The starting design was a 94-residue minibinder that laid its β-sheet and adjoining loops against the target, a bacterial BRCT domain-containing protein. All structures and binding effects described here were computed, and none was measured.

Target sequence: MKDSYLVSDIFDNLSFVFTGSLEKLKRNDAKNIVELNGGRVSSSVSKNTSFLVAGSSAGSKLKKAQELGVKVITEFDFLKMIENE

Starting design: SVDYEEVRNTIRKIHDGEAPFLAVAYKDNRGDEVIIDFYSEDGYIYIELALYPGDPKSPDAGYAIREVNLIFRDTDSLETIVDEVERAIRRDFQ

Here is the predicted structure of the unmutated complex.
């Protein structure tokens, strides 16, 4: 599964879900960052989700991620991943 | 079961700019779990519905077995948005 134009592959084979209110990024920008770096974004959490990026008021998707054993990270953690490109 | 008044009030809060993100969750008539996210960004309102099996022994346990994502302009009337969301719920998430 190759995208035509990638910035990097640091998220290759990784999938992300964003939930809650993010402080720095808009949801669409966060999605684009993931995709430009080889990853995928979904609207729903599954047991195959690599990371849930939880903002404030994350609520039900956070609970679902915890139930499924999906790793939960903050927006700050996500930004650190792309800063070390 | 779904609480339509709660859903309508949640949409109103997003539409009126009272909150940037809200969510509701409920069990549908079959005992499956519905999660709905409501948020606004850049002149759009996004409403993302997902259904999960309630039975942990389901072969699909741990996966969203139905997803519907709706997009509106924040200039669409509240009535239009509510009507479309309630229609989606009645069709696929009730």
């Amino acid at each position: 599964m190759k995208d035509s134009y990638l910035v990097s592959d640091i998220f290759d084979n990784l999938s992300f879900v964003f939930t809650g209110s993010l402080e720095k990024l808009k949801r669409n920008d966060a999605k684009n960052i993931v995709e430009l770096n080889g990853g995928r974004v979904s609207s729903s959490v599954s047991k195959n989700t690599s990371f849930l990026v939880a903002g404030s008021s994350a609520g039900s998707k956070l609970k679902k991620a915890q139930e499924l054993g999906v790793k939960v990270i903050t927006e700050f953690d996500f930004l650190k991943m792309i800063e070390n490109e | 079961s779904v609480d339509y008044e709660e859903v309508r009030n949640t949409i109103r809060k997003i539409h009126d700019g009272e909150a940037p993100f809200l969510a509701v969750a409920y069990k549908d008539n079959r005992g499956d779990e519905v999660i709905i996210d409501f948020y606004s960004e850049d002149g759009y309102i996004y409403i993302e519905l997902a259904l999960y099996p309630g039975d942990p022994k389901s072969p699909d346990a741990g996966y969203a077995i139905r997803e519907v994502n709706l997009i509106f302009r924040d200039t669409d009337s509240l009535e239009t948005i509510v009507d479309e969301v309630e229609r989606a719920i009645r069709r696929d998430f009730q």

The binder's first strand placed F21 against the target's G20, R27 and S57. On its second strand, E33 and D37 formed salt bridges with the target's K64 and K61, I35 lay against S60 and K64, and Y39 and E41 met R27. Binder residues Y52, G62, Y63 and E67 lined the target's loop from S43 to N48.

Each design below was compared with the reference, meaning the best design up to that point, initially the starting one. Edited residues always belong to the binder, and the residues they touch belong to the target.

The first design carried E48Y, on the third strand, where the glutamate had formed a salt bridge with the target's K61. It was predicted to bind more weakly. The tyrosine lay against S43, S44 and K61, but this added surface apparently did not make up for the lost charge pairing.

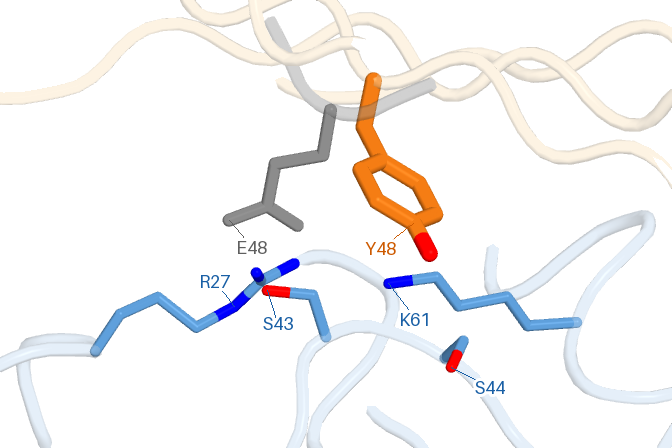
E48Y beside target residues R27, S43, S44 and K61, with the old side chain in gray, the new one in orange and the target's residues in blue. The close-ups each come from a single predicted structure, whose polar contacts are dashed; the text goes by what most predictions agree on, which may be fewer bonds.

Next came E41Y+Y52H. E41 had rested against K26 and R27 and hydrogen-bonded to the R27 backbone, while Y52 had bonded to the V45 backbone and touched V45 and K64. By the model, this design was far less likely to bind. No reliable binding arrangement emerged, so there were no new contacts to interpret.

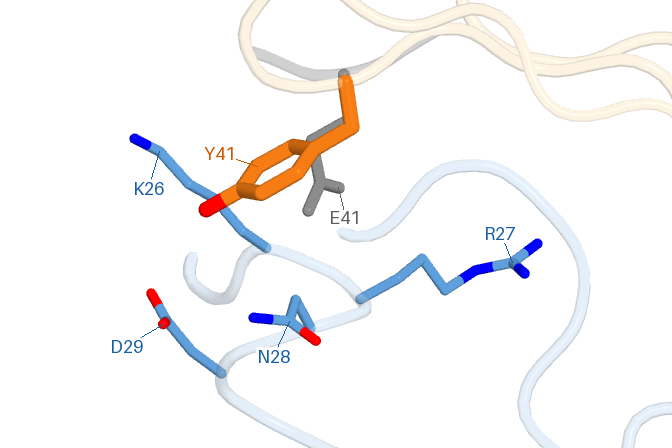
E41Y, overlaid on the earlier design's pose, with target residues K26, R27, N28 and D29.

Y52H was then tried alone, replacing the tyrosine that had met V45 and K64. The edit was expected to help, and this design became the reference. Histidine kept only the K64 contact, but the binder's E48 now touched S43 and its N69 hydrogen-bonded to that serine. The smaller ring may have let the sheet settle closer. The result also pointed to E41Y as the likely problem in the preceding pair.

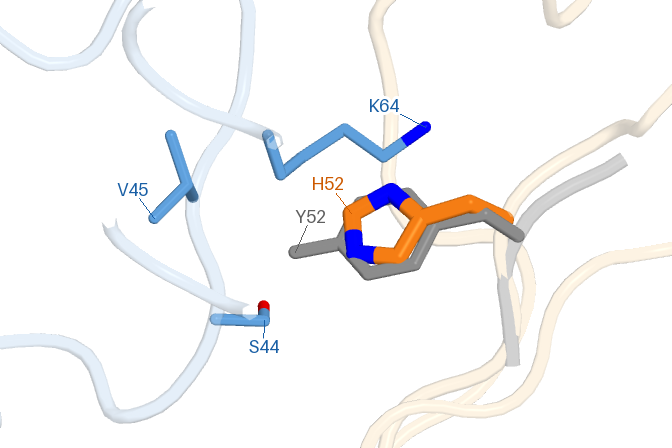
Y52H with target residues S44, V45 and K64.

H52Y+N69E restored the tyrosine where histidine had touched K64 and replaced the fourth-strand asparagine bonded to S43. The pair was predicted to destabilize the complex. Y52 regained its hold on V45, but E69 found no lasting partner. The binder also lost hydrogen bonds from D37 to T19 and from E41 to the N28 backbone, along with E48's contact with S43. Either edit could have contributed.

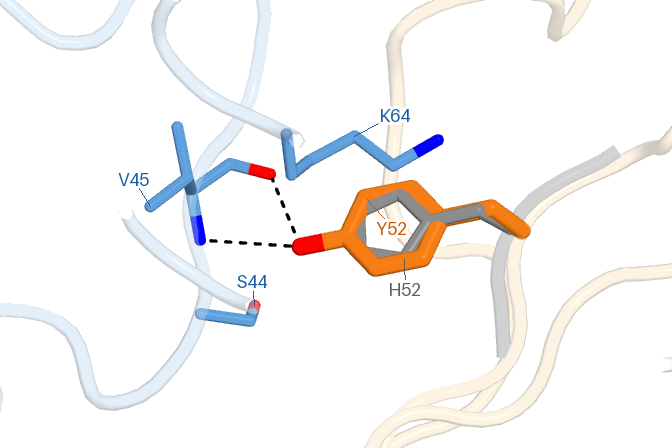
H52Y with target residues S44, V45 and K64.

In E5R+A23D, the first edit fell on a helix position with no regular target contact, and the second on a first-strand alanine that only grazed S60. This design was predicted to bind more tightly and took over as the reference. R5 stayed out of the interface, whereas D23 hydrogen-bonded to the backbone of G59 and S60 and to the S60 side chain. A carboxylate suits the exposed amides at the start of a helix, which offers a plausible explanation, although the edits were not tested separately.

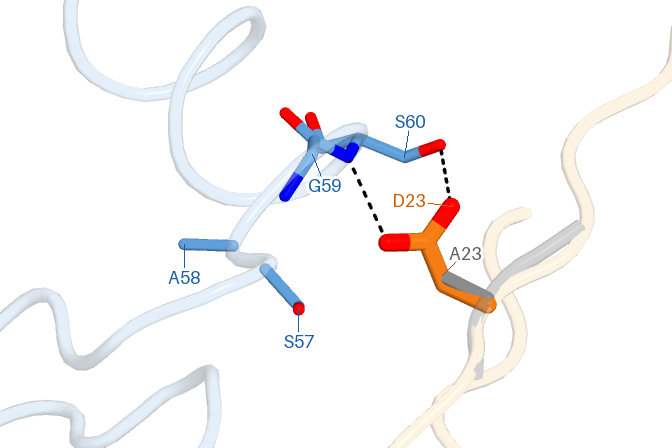
A23D with target residues S57, A58, G59 and S60.

A50S added a hydroxyl to a third-strand alanine that had lightly touched S44. It was expected to hurt badly. The binder shifted, leaving the serine just brushing S43. Its P20 gained contacts with S21 and S57, but F21 left S57 for T19 and D23 lost its bond to the G59 backbone. There may have been little room for a polar group at position 50.

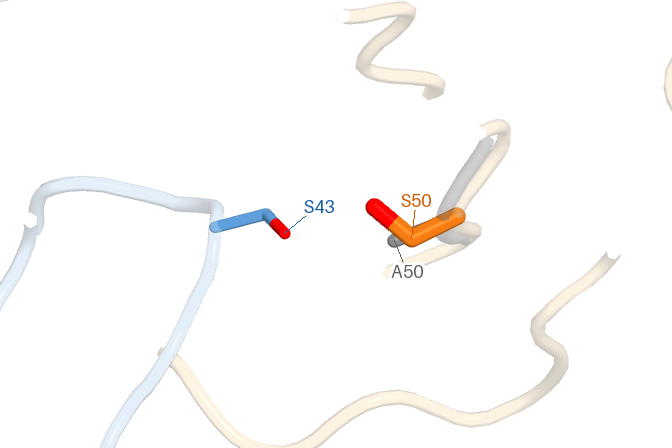
A50S near target residue S43, with the old binder overlaid on the new pose.

R30K+A50S+H52Y changed a loop arginine with no lasting target contact, the alanine near S44 and the histidine against K64. The model made this design less likely to bind. The binder again shifted, with Y52 now bonding to S42 and the S43 backbone, and D23 losing its backbone bonds to G59 and S60. K30 remained unengaged. The displacement echoed that seen with A50S alone, suggesting a shared cause.

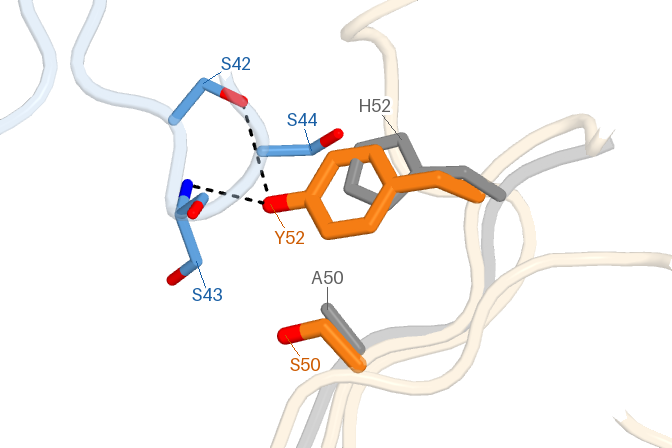
H52Y and A50S near target residues S42, S43 and S44, with the old binder overlaid on the new pose.

H52Y+D60N+V68A replaced the same histidine against K64, together with a loop aspartate and a fourth-strand valine, neither of which regularly touched the target. The combination was predicted to stabilize the complex and became the reference, carrying E5R and A23D forward. Y52 again touched V45 and K64 and bonded to the V45 backbone, while N60 and A68 made no steady contacts. Since histidine had earlier beaten tyrosine, the contacts alone did not explain the gain, and the preference at 52 may depend on the surrounding sequence.

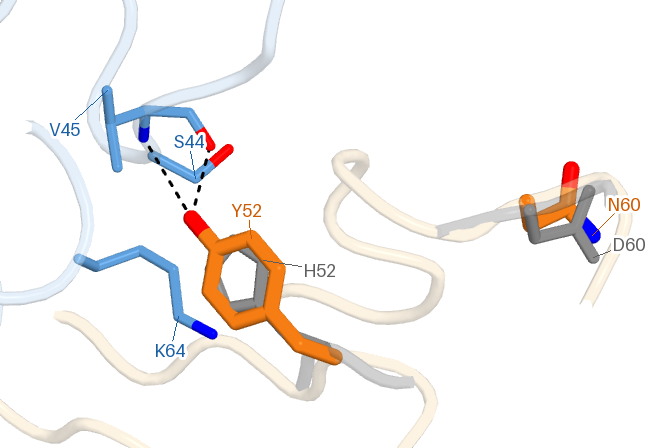
H52Y and D60N with target residues S44, V45 and K64.

The following design was Y63L+A64L+N69S. In the binder's loop, Y63 had covered S46, K47 and N48 and hydrogen-bonded to N48, and A64 had skimmed S44 and V45. N69 had bonded to S43. Much weaker binding was predicted. L63 reached only K47, L64 leaned on S44, and S69 had no stable partner, while the binder's E48 and E67 lost packing against S43 and S44. Trading polar groups for hydrocarbon or a shorter reach probably suited this polar loop poorly.

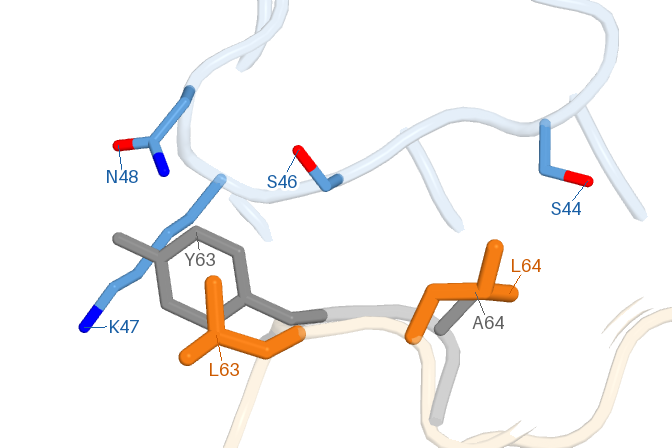
Y63L and A64L with target residues S44, S46, K47 and N48.

F21Y+Y52F+E67P altered the phenylalanine against G20 and S57, the tyrosine bonded to V45, and the binder's glutamate that touched and hydrogen-bonded to S44. Together they were expected to hurt a great deal. Y21 added a bond to T19, but F52 could no longer bond to V45, and P67 scarcely reached S44. Proline also lacks the backbone NH used in strand pairing, so it may have disturbed the sheet, though no single edit could be blamed.

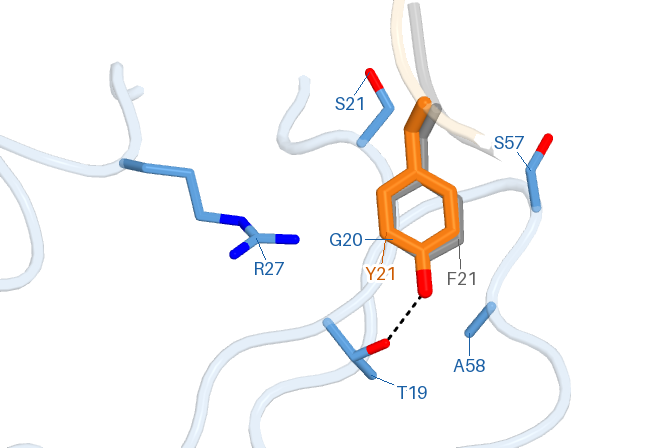
F21Y with target residues T19, G20, S21, R27, S57 and A58.

G62Y put a large ring on a loop glycine whose backbone had hydrogen-bonded to that of K47. This design was far less likely to bind, by the model. The tyrosine lay against R40 and N48, the backbone bond disappeared, and neighboring Y63 came away from S46, K47 and N48. Glycine's small size and flexibility probably allowed the two loops to meet closely.

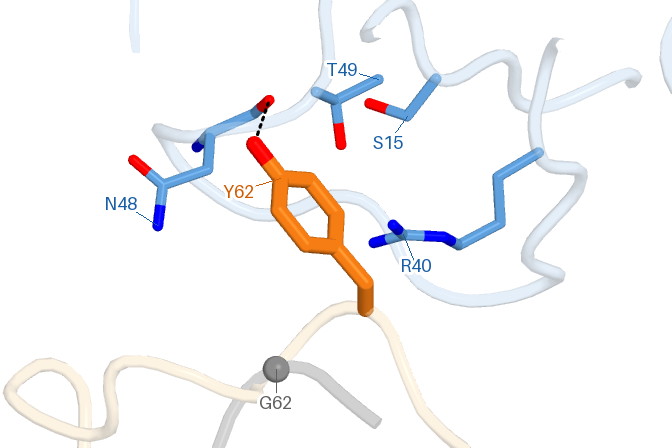
G62Y near target residues S15, R40, N48 and T49, with the old binder overlaid on the new pose.

E41M replaced the second-strand glutamate that lay along K26 and R27 and by now bonded to the backbone of both R27 and N28. It was predicted to destabilize the complex severely. Methionine preserved the packing but made none of the hydrogen bonds. With the earlier E41Y result, this suggested that the site needed the carboxylate and that bulk could not substitute for it.

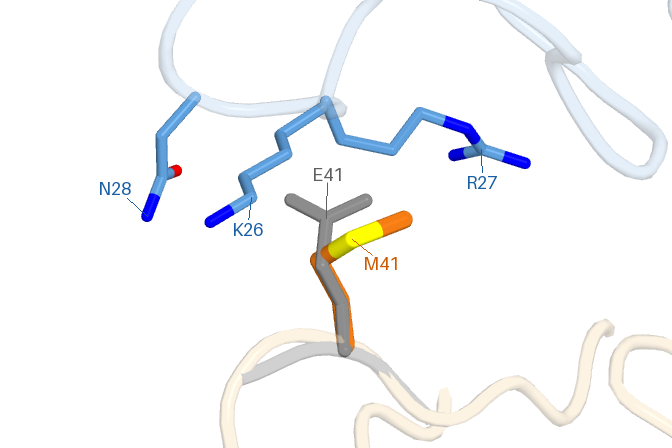
E41M with target residues K26, R27 and N28.

D23Y+D42Q changed the aspartate bonded to G59 and S60 and the loop aspartate that formed a salt bridge with K26. The design was predicted to bind much more weakly. Both new residues still touched those partners, but without the hydrogen bonds or the salt bridge, and E41 lost its bond to N28. Again, contact seemed a poor replacement for a well-placed acid, though the cost could not be divided between the edits.

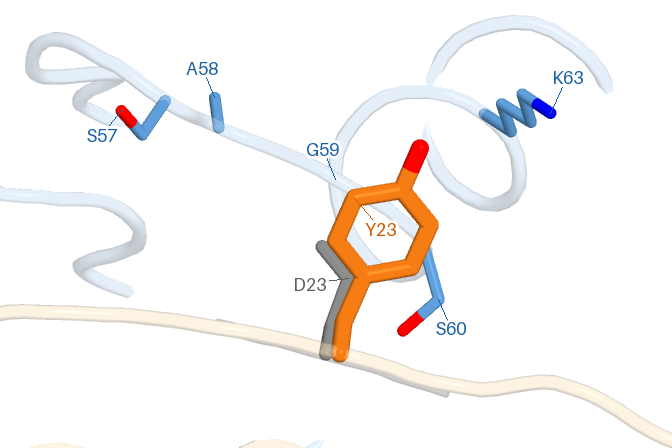
D23Y with target residues S57, A58, G59, S60 and K63.

F21H placed a smaller, more polar ring where phenylalanine had rested on G20 and S57. The edit was expected to hurt. Histidine stayed against G20 and bonded to the S57 backbone, while the binder's D37 exchanged its bond to T19 for a salt bridge with R27. A nonpolar ring probably covered this patch better.

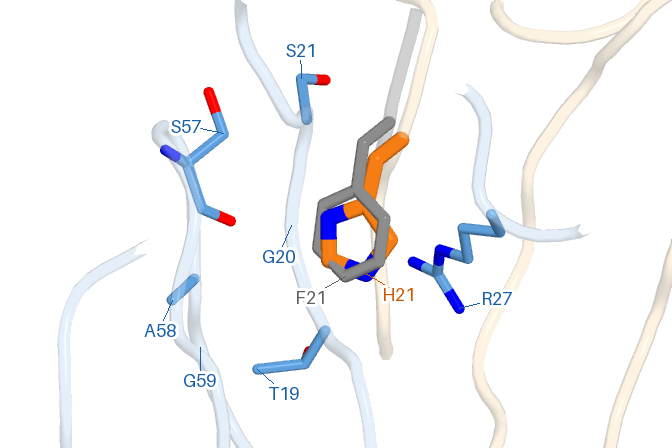
F21H with target residues T19, G20, S21, R27, S57, A58 and G59.

G62N+E67R replaced the glycine bonded to the K47 backbone and reversed the charge of the binder's glutamate at S44. The prediction was a strongly destabilized complex. The binder moved, N62 met N48 without the backbone bond, R67 only grazed V41, and D23 lost part of its grip on G59 and S60. The change at 62 resembled the effect of G62Y, and a positive charge may also have been unwelcome near the target's lysines.

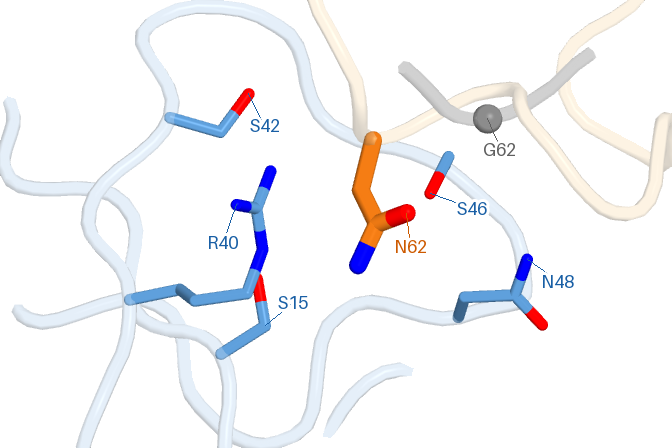
G62N near target residues S15, R40, S42, S46 and N48, with the old binder overlaid on the new pose.

P20Q+Y39R+E67F edited a loop proline that brushed S21, the second-strand tyrosine that lay against R27 and hydrogen-bonded to it, and the glutamate bonded to S44. By the model, binding became less likely. Q20 remained marginal, R39 put a positive charge beside R27, and F67 had no consistent partner. Repulsion and the lost S44 bond were both plausible causes.

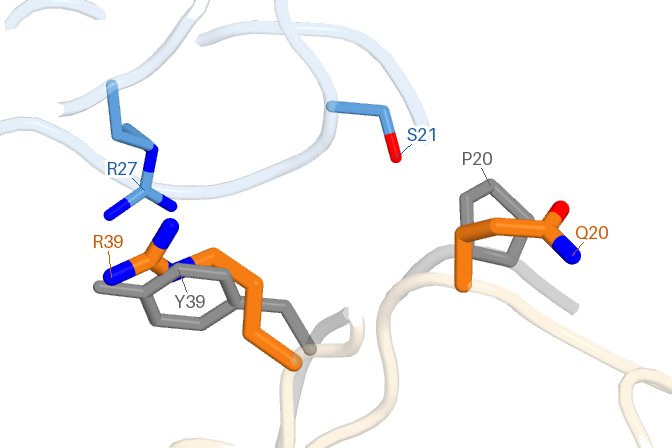
Y39R and P20Q with target residues S21 and R27.

Y39D put an acid in place of that same tyrosine against R27. It was predicted to bind more weakly. The aspartate did form a salt bridge with R27, but the ring's packing was gone, as were the bonds from D37 to T19 and from E41 to N28. Since neither charge had improved on tyrosine, its broad face and hydroxyl seemed to matter more than charge pairing.

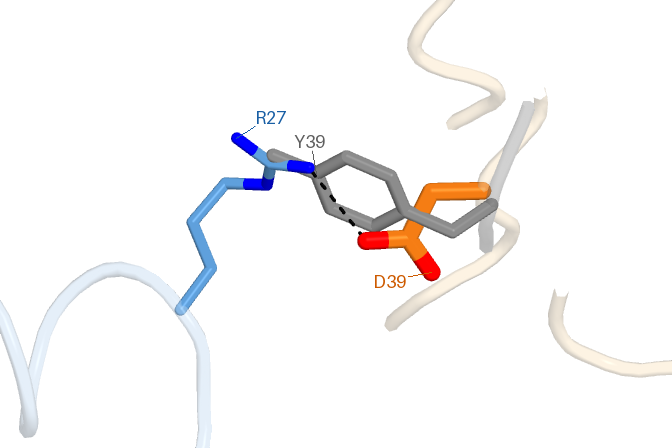
Y39D with target residue R27.

D37T+Y63V changed the aspartate that bonded to T19 and paired with K61, and the tyrosine spanning S46 to N48. These edits were expected to hurt. T37 merely touched K61, and V63, like leucine before it, reached only K47. Both gave up polar interactions, which probably contributed to the decline.

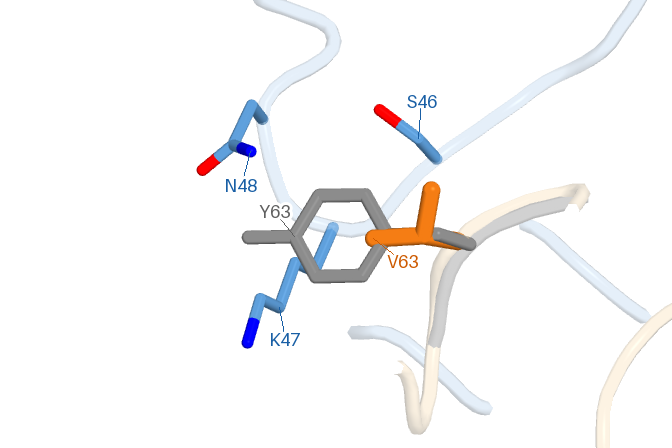
Y63V with target residues S46, K47 and N48.

The best design overall was the one produced by H52Y+D60N+V68A. With tyrosine back at 52, it differed from the start by E5R+A23D+D60N+V68A. It was predicted to bind far more tightly than the starting design, through a confidently modelled interface.

Final design: SVDYREVRNTIRKIHDGEAPFLDVAYKDNRGDEVIIDFYSEDGYIYIELALYPGDPKSPNAGYAIREANLIFRDTDSLETIVDEVERAIRRDFQ

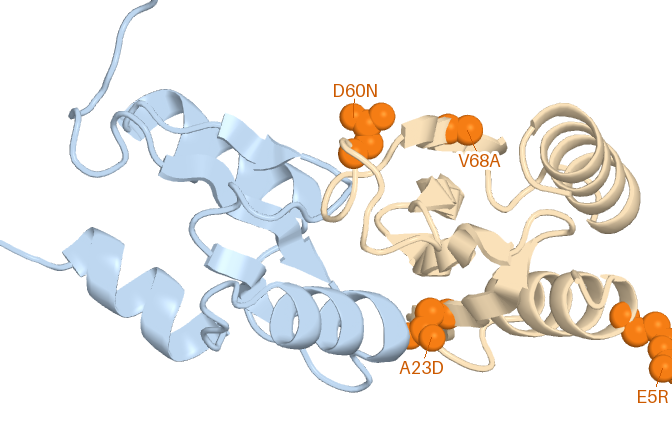
The whole final complex, with the target in pale blue, the binder in pale orange and the side chains that differ from the start as orange spheres.

Against this target, the predictions favored acids placed precisely beside backbone amides and lysines. The binder's E41 met the backbone of R27 and N28, D23 met G59 and S60, D37 and E48 paired with K61, and D42 paired with K26. The evidence was clearest for E41 and E48, which were each replaced alone. Aromatic rings were favored at binder position 21, as phenylalanine over G20 and S57, and at 39 and 63, as tyrosines against R27 and the stretch from S46 to N48. Position 52 accepted tyrosine or histidine depending on context.

Along the target's serine-rich loop, the predictions favored keeping the binder's A50 small and nonpolar, G62 free of a side chain, and E67 and N69 available to bond to S44 and S43. They argued against crowding that loop, bringing positive charge up to the target's basic residues, or giving up an established hydrogen bond or salt bridge merely to add contact surface.